The target was TssJ, a lipoprotein of the type VI secretion system of Vibrio.

Target sequence: METKQFFVRCLSTVASSFLIMACSSSNESVFQPSMSVNVKMEATNDINAFEDDIARPLVVRVYQLKETGAFEKADFISLYESDSTVLAGTLVDTKVLAPVLPEEKRSFVLEVQQEAKAIAVFAEFADYEVAVSKGLVALVEEPDETPIIIRISQTKIEITQPVDSSWW

Its binding site combined a helical stretch, strand residues and several loops, with aromatic side chains and prolines lying among charged groups. The binder was a three-helix minibinder of 74 residues.

Starting sequence: MEKYLMALAKIWFLLFVVKRRIERNGGNDEDDIKLIKKADKIITKYLKYVEDNPDDVSFEELDEEFKKLFRELQ

Predicted starting complex, target first:
Amino acid sequence: METKQFFVRCLSTVASSFLIMACSSSNESVFQPSMSVNVKMEATNDINAFEDDIARPLVVRVYQLKETGAFEKADFISLYESDSTVLAGTLVDTKVLAPVLPEEKRSFVLEVQQEAKAIAVFAEFADYEVAVSKGLVALVEEPDETPIIIRISQTKIEITQPVDSSWW
Amino acid sequence: MEKYLMALAKIWFLLFVVKRRIERNGGNDEDDIKLIKKADKIITKYLKYVEDNPDDVSFEELDEEFKKLFRELQ
Repeated sequence: METKQFFVRCLSTVASSFLIMACSSSNESVFQPSMSVNVKMEATNDINAFEDDIARPLVVRVYQLKETGAFEKADFISLYESDSTVLAGTLVDTKVLAPVLPEEKRSFVLEVQQEAKAIAVFAEFADYEVAVSKGLVALVEEPDETPIIIRISQTKIEITQPVDSSWW
Repeated sequence: MEKYLMALAKIWFLLFVVKRRIERNGGNDEDDIKLIKKADKIITKYLKYVEDNPDDVSFEELDEEFKKLFRELQ
């Protein structure tokens, strides 16, 4: 008799705690608005070659940044092994792309957070001492109206967001 | 397919880094052999992880071990 009452009391206590955690979790999601930005990415047939001139898949990271200085100053090694520490409070978001294949053309949507002021790319080129592994573009005023373009060739990654230069 | 391609990309990157370190060491066979054994161990762990975790595309624990070796090679 007492053992059954003890189990019922314990069960009630656990149920109450579970409900409190569930409610708290659902109320704290203050999602900041994001914008859907189209990205077009193109890779040549010679990307990420080793000594044998055989192109290989390339891992690319996409960073959303509220400030660009830390990324611009960072070297390959520090970004590769400690990007969240190096970028620290300037880092809004990190997206690791599926490895980019030679000759690949890829289109995707990037959900750009309101805080972001720039999009950066970091390519894990094996020949990183000679590669251009970093690219950076400041977001345009209405970034969802202009696609971001990522171009990868040999040991170089570039990112742009073309703007109409006729305004002057 | 994405997980195997990701593991392969990481393994190729490791192999380039190892090769560069061996070239810089100038033929110290004992140190080169130790380095190759460390790399082989990490590669084997990646391959085993992919087999044992078919739905997991995250390699967080192995990535930390990989980054540790990468730092040692610099």

At the start, binder helix 1 ran across target P99, P57, F50 and the loop around A126, while helix 3 lay against target I77, Y80 and E81. Nothing was measured: all structures and effects on binding were a model's predictions. Each round altered the working design, meaning the best one so far, and was compared with it. Residues below belong to the binder unless marked as the target's.

## Round 1

With K67Y, R71Y and Q74S, predicted binding was impaired, and the starting design was retained. K67 and R71 had both touched target E81, R71 through a salt bridge, and Q74 had hydrogen-bonded to target Y128. The variant could not be placed reliably, so loss of those polar interactions was only a plausible explanation.

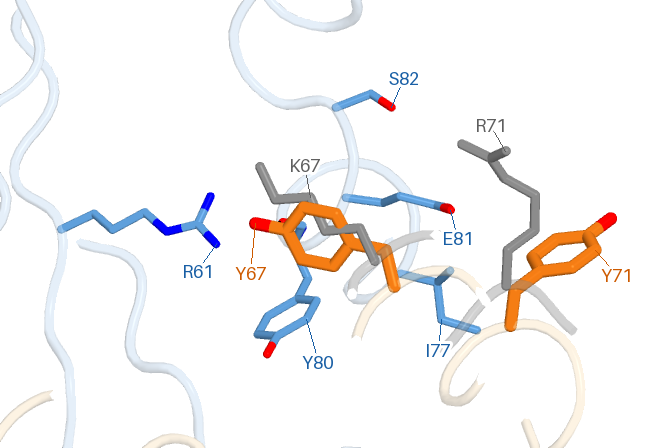
K67Y and R71Y near target I77, Y80 and E81, with old side chains gray, new ones orange and target residues blue. Throughout, dashed lines are the polar contacts of just the one model drawn; some don't hold up in repeat predictions, and the text doesn't count them.

## Round 2

The affinity of the F16L, E23K, D52N variant was estimated to be higher, and it became the working design. In helix 1, L16 kept the contacts with target F50 and A126 and added target R56, while K23 replaced a like-charge pairing with a salt bridge to target E51. Loop position 52 made no lasting contact. K10 gained a bridge to target E124, although K19 and R20 each lost one. Fit and charge may both have helped, but their shares could not be separated.

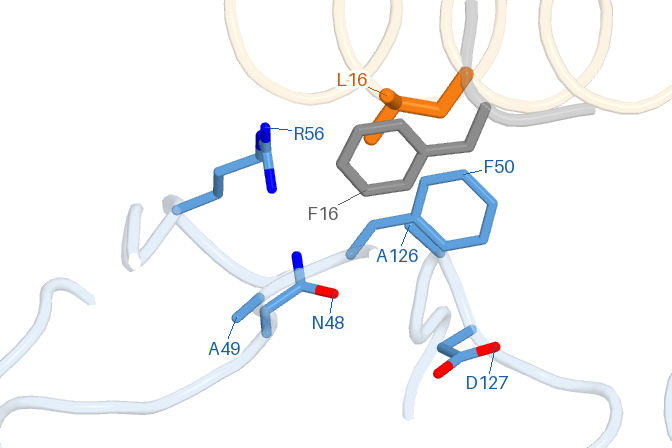
F16L near target F50, R56 and A126.

## Round 3

Modelled binding strength for K67I with F70Y seemed far lower, and both were dropped. F70 in helix 3 had nestled among target F76, I77, Y80, E81 and Y128, with K67 beside target E81. An added hydroxyl may have suited that largely hydrophobic patch poorly, but no dependable structure emerged to confirm it.

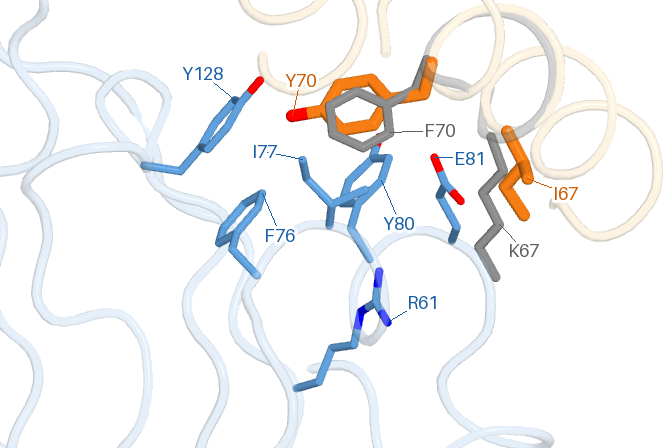
F70Y and K67I, overlaid on the earlier pose, near target F76, Y80, E81 and Y128.

## Round 4

L5V, R20M and F70M together sent predicted affinity sharply down and were discarded. L5 had rested on target P57, P99 and L101, and R20 had hydrogen-bonded to target Y128 and the backbone of target A126. The changes shortened one hydrophobic side chain, removed R20's donor groups and took away F70's ring. With the new placement uncertain, any of these could have been responsible.

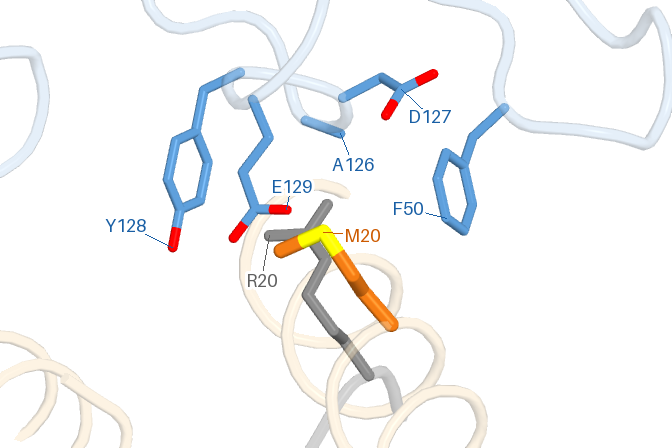
R20M near target F50, A126 and Y128.

## Round 5

The model judged M6L with L16F detrimental, so neither was kept. M6 in helix 1 had spanned target V59 and P99, whereas the branched leucine reached only the proline. F16 had the same partners as L16. Elsewhere, A9 left target P99 and F70 left target F76, suggesting a looser fit despite a restored bridge from K19 to target E51.

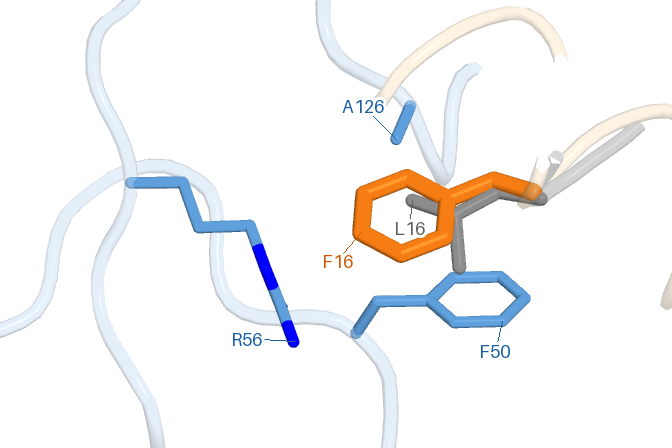
L16F near target F50, R56 and A126, with the old binder overlaid on the new pose.

## Round 6

In the L5I, R20K variant, predicted recognition of the target was poorer, and the working design stood. I5 no longer reached target L101. K20 formed a salt bridge with target E129 but lacked arginine's hydrogen bonds, and K10 lost its bridge to target E124. Both substitutions looked conservative, yet each gave up contacts that probably depended on side-chain shape.

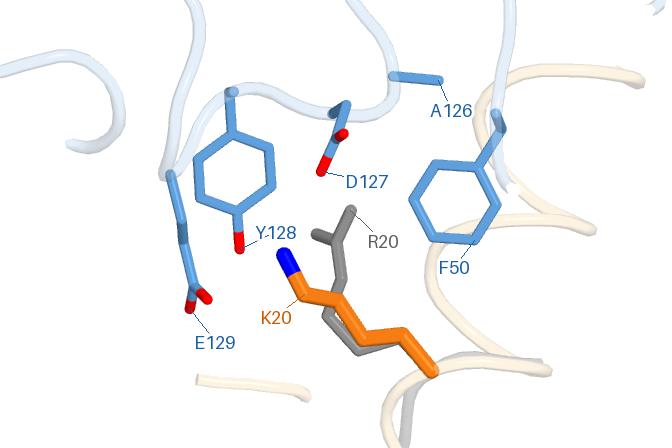
R20K near target A126, Y128 and E129.

## Round 7

Under M1D, W12E and L62I, computed binding was improved, and all three were carried forward. W12 in helix 1 had covered target I54, R56 and P57. E12 touched only the arginine, whose positive charge may have favored an acidic neighbor, though no salt bridge appeared there. R20 gained a bridge to target D127. Positions 1 and 62 made no consistent target contact, but indirect effects remained possible.

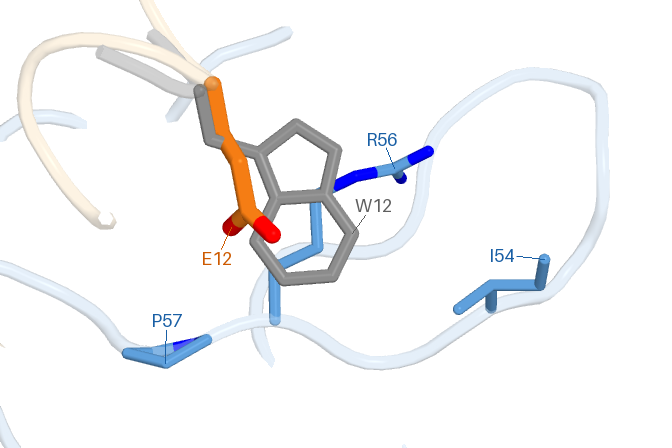
W12E near target I54, R56 and P57.

## Round 8

The affinity of the E12K, K19R variant was estimated to be lower, and it was set aside. R19 in helix 1 reached target F50 and formed salt bridges with target E51 and D52. However, both new side chains put positive charge close to target R56, and that repulsion may have outweighed the gains.

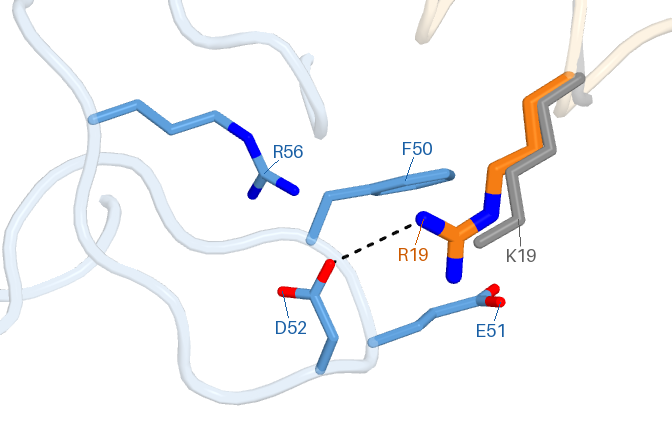
K19R near target F50, E51, D52 and R56.

## Round 9

Predicted binding strength for L5Y, A9L and F66V seemed far lower, and none was adopted. Y5 lost target L101, L9 added target P57, and V66 scarcely reached target Y80. Hydrogen bonds from R20 to target A126 and from Q74 to target Y128 also disappeared. Extra bulk early in helix 1 may have disturbed the binder's seating.

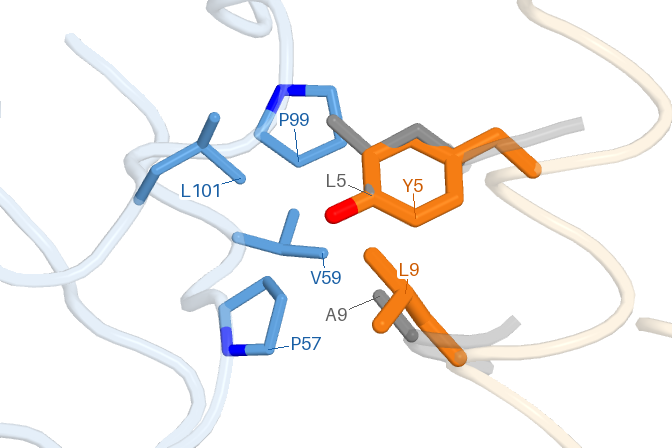
L5Y and A9L near target P57, V59, P99 and L101.

## Round 10

E2W with A9W was flagged for a large fall in predicted affinity and rejected. W2 only grazed target A98 and P99. Where A9 had sat on target P99, W9 lay against target R56 instead. L5 lost target P99 and L101, and F13 lost target F125. As in round 9, the result suggested little room for large residues along this stretch.

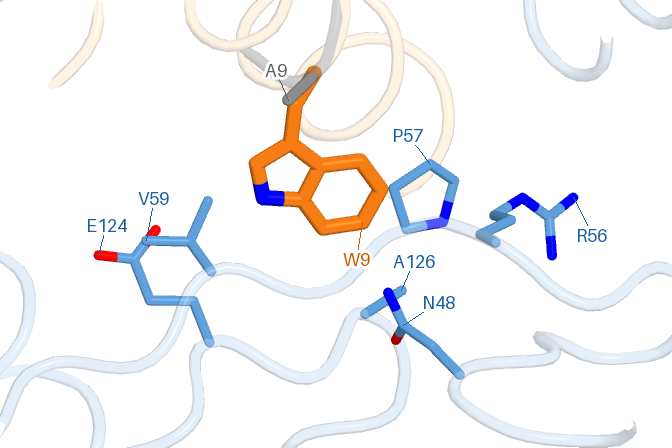
A9W near target R56, P57 and V59, with the old binder overlaid on the new pose.

## Round 11

The model rated L16F with K23E about neutral for binding, and the working design stayed. These reversions shifted the pose: F16 touched target F50, A126 and D127, while E23 again faced the like charge of target E51. The contacts did not explain why this cost so little, which cautioned against crediting round 2 firmly to either position.

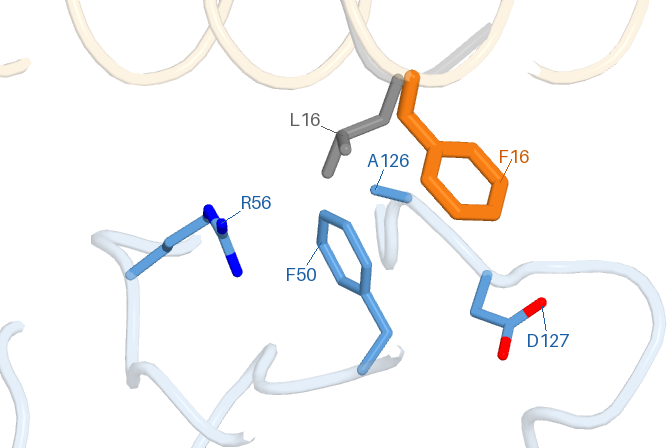
L16F near target F50, R56, A126 and D127.

## Round 12

In the K23Y, K67N variant, modelled recognition was poorer, so both lysines remained. Y23 gave up the salt bridge and hardly met target E51, while the shorter N67 only brushed target Y80 and E81. Since losing the K23 bridge had been tolerated in round 11, position 67 was a reasonable, though unproven, suspect.

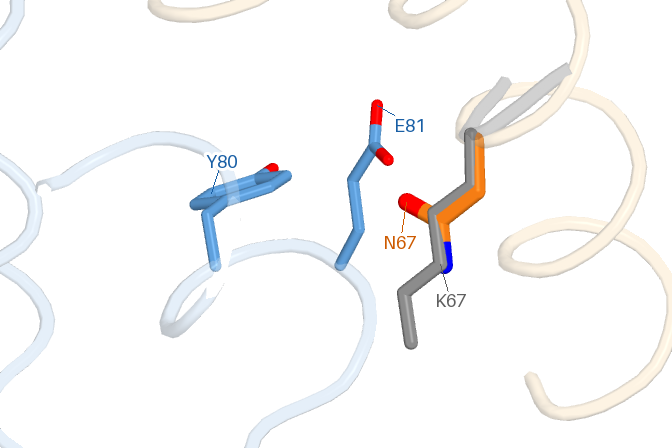
K67N near target Y80 and E81.

## Round 13

With M6L and R20N, predicted binding was severely impaired, and the pair was dropped. This time L6 held both target V59 and P99. N20 retained only target F50, losing the hydrogen bonds to target A126 and Y128 and the salt bridge to target D127. The contacts pointed to the short, neutral asparagine as the likelier cause.

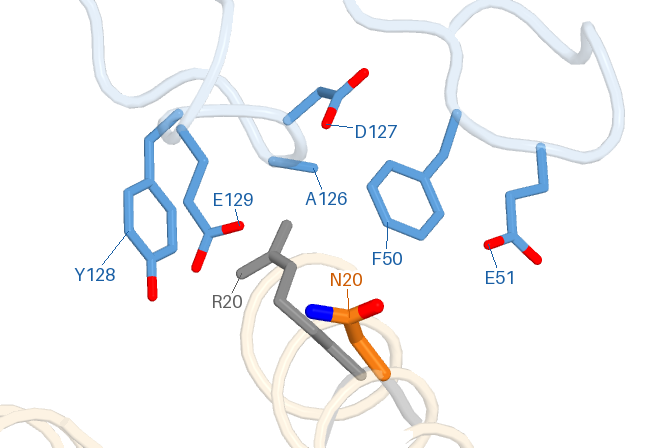
R20N near target F50, A126, D127 and Y128.

## Round 14

The affinity of the K34E, F66E variant was estimated to be higher, and both changes entered the working design. E66 in helix 3 still lay against target Y80 and added a hydrogen bond to it, which phenylalanine could not offer. F13 also picked up target E124. Position 34 in helix 2 stayed off the interface, but its contribution could not be excluded.

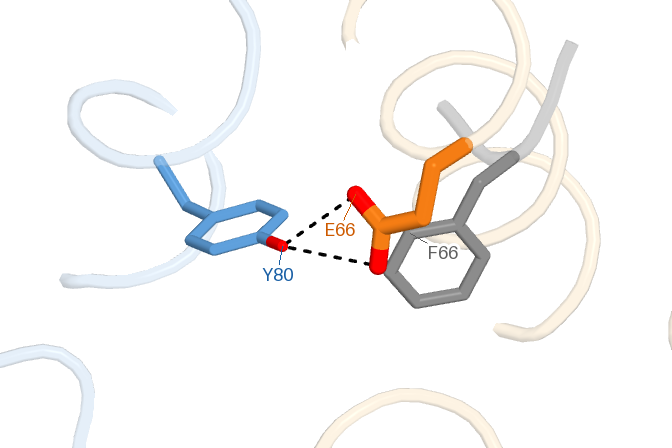
F66E beside target Y80.

## Round 15

Computed binding strength for M6Q with R20K seemed lower, and neither was retained. The polar Q6 lost target V59. K20 kept only target F50, letting go of the target loop from A126 to E129, and R24 lost its bridge to target E129. Again, positive charge alone appeared unable to replace arginine's branched hydrogen-bonding group.

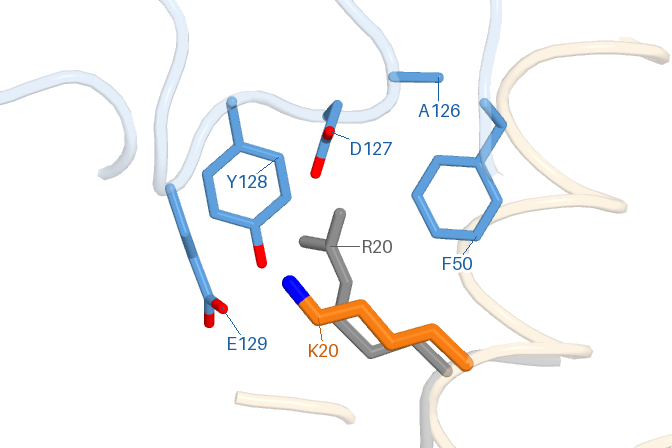
R20K near target F50, A126, D127, Y128 and E129.

## Round 16

F13H, K23V and E66Y left predicted affinity roughly flat, and the working design was unchanged. F13 in helix 1 had contacted target F76, Y80, E124, F125, A126 and Y128, but H13 kept only target Y80. V23 lost the bridge to target E51, and Y66 touched target Y80 without a hydrogen bond. The contacts did not explain why such losses were tolerated.

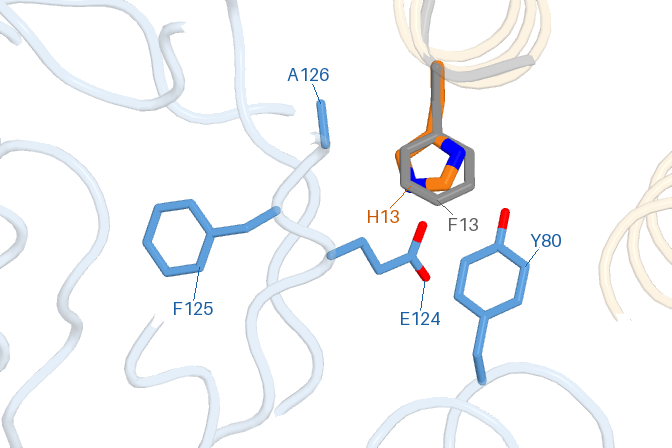
F13H near target Y80, E124, F125 and A126, with the old binder overlaid on the new pose.

## Round 17

The model judged F13L with E66P strongly detrimental, and both were discarded. L13 reached only target Y80 and A126, P66 made no lasting contact, and R20 came away from target Y128. A flat ring may have mattered at position 13, given the tolerance of histidine. Proline, which lacks a backbone hydrogen-bond donor, could equally have distorted helix 3.

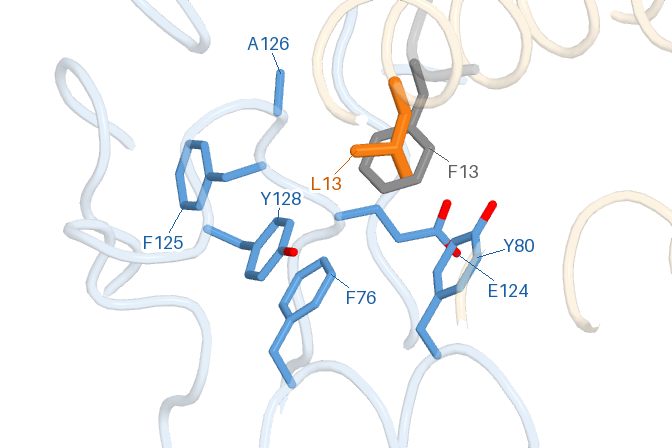
F13L near target F76, Y80, F125 and Y128.

## Round 18

In the R21K, E66S variant, predicted recognition was better, and both changes were kept. Position 21 in helix 1 had no stable target contact before or after, and S66 gave up the contact with target Y80. The interface offered no explanation for the gain, but the hydrogen bond from round 14 was evidently dispensable.

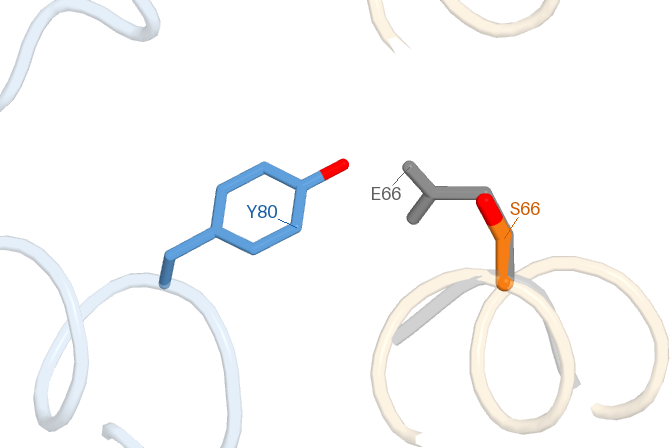
E66S near target Y80.

## The final design

The round 18 variant was the best overall, with far better predicted binding than the start and a confidently modelled interface. It carried M1D, W12E, F16L, R21K, E23K, K34E, D52N, L62I and F66S.

Final sequence: DEKYLMALAKIEFLLLVVKRKIKRNGGNDEDDIELIKKADKIITKYLKYVENNPDDVSFEEIDEESKKLFRELQ

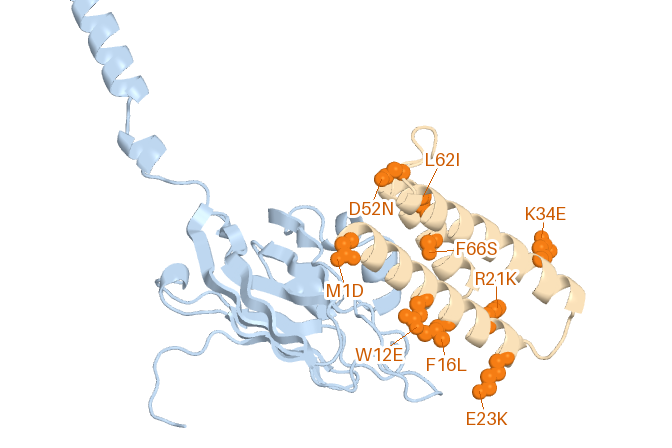
The final complex, with the target pale blue, the binder pale orange and side chains differing from the start as orange spheres.

## What this target wanted

The predictions favored a hydrophobic center edged with matched charges, although changes always came in groups, so preferences at single positions remained inferences. Against target P57, V59, P99 and L101, they favored leucine at 5, flexible methionine at 6 and a small alanine at 9. F13 and F70 supplied rings for target F76, Y80 and Y128, with histidine tolerated at 13 in one combination. Hydrophobic L16 covered target F50 and A126. Arginine at 20 hydrogen-bonded to the backbone of target A126, and every variant replacing it fared worse.

Around this center, basic K10, K23, R24 and R71 paired with target E124, E51, E129 and E81 respectively, though the K23 bridge seemed optional. K67 also lay against target E81, and Q74 hydrogen-bonded to target Y128. Position 12, near target R56, did best as an acid, and position 66 needed no target contact.

The predictions argued against bulky residues at 2, 5 and 9, added positive charge near target R56, proline within helix 3, and replacement of R20, K67 or F70.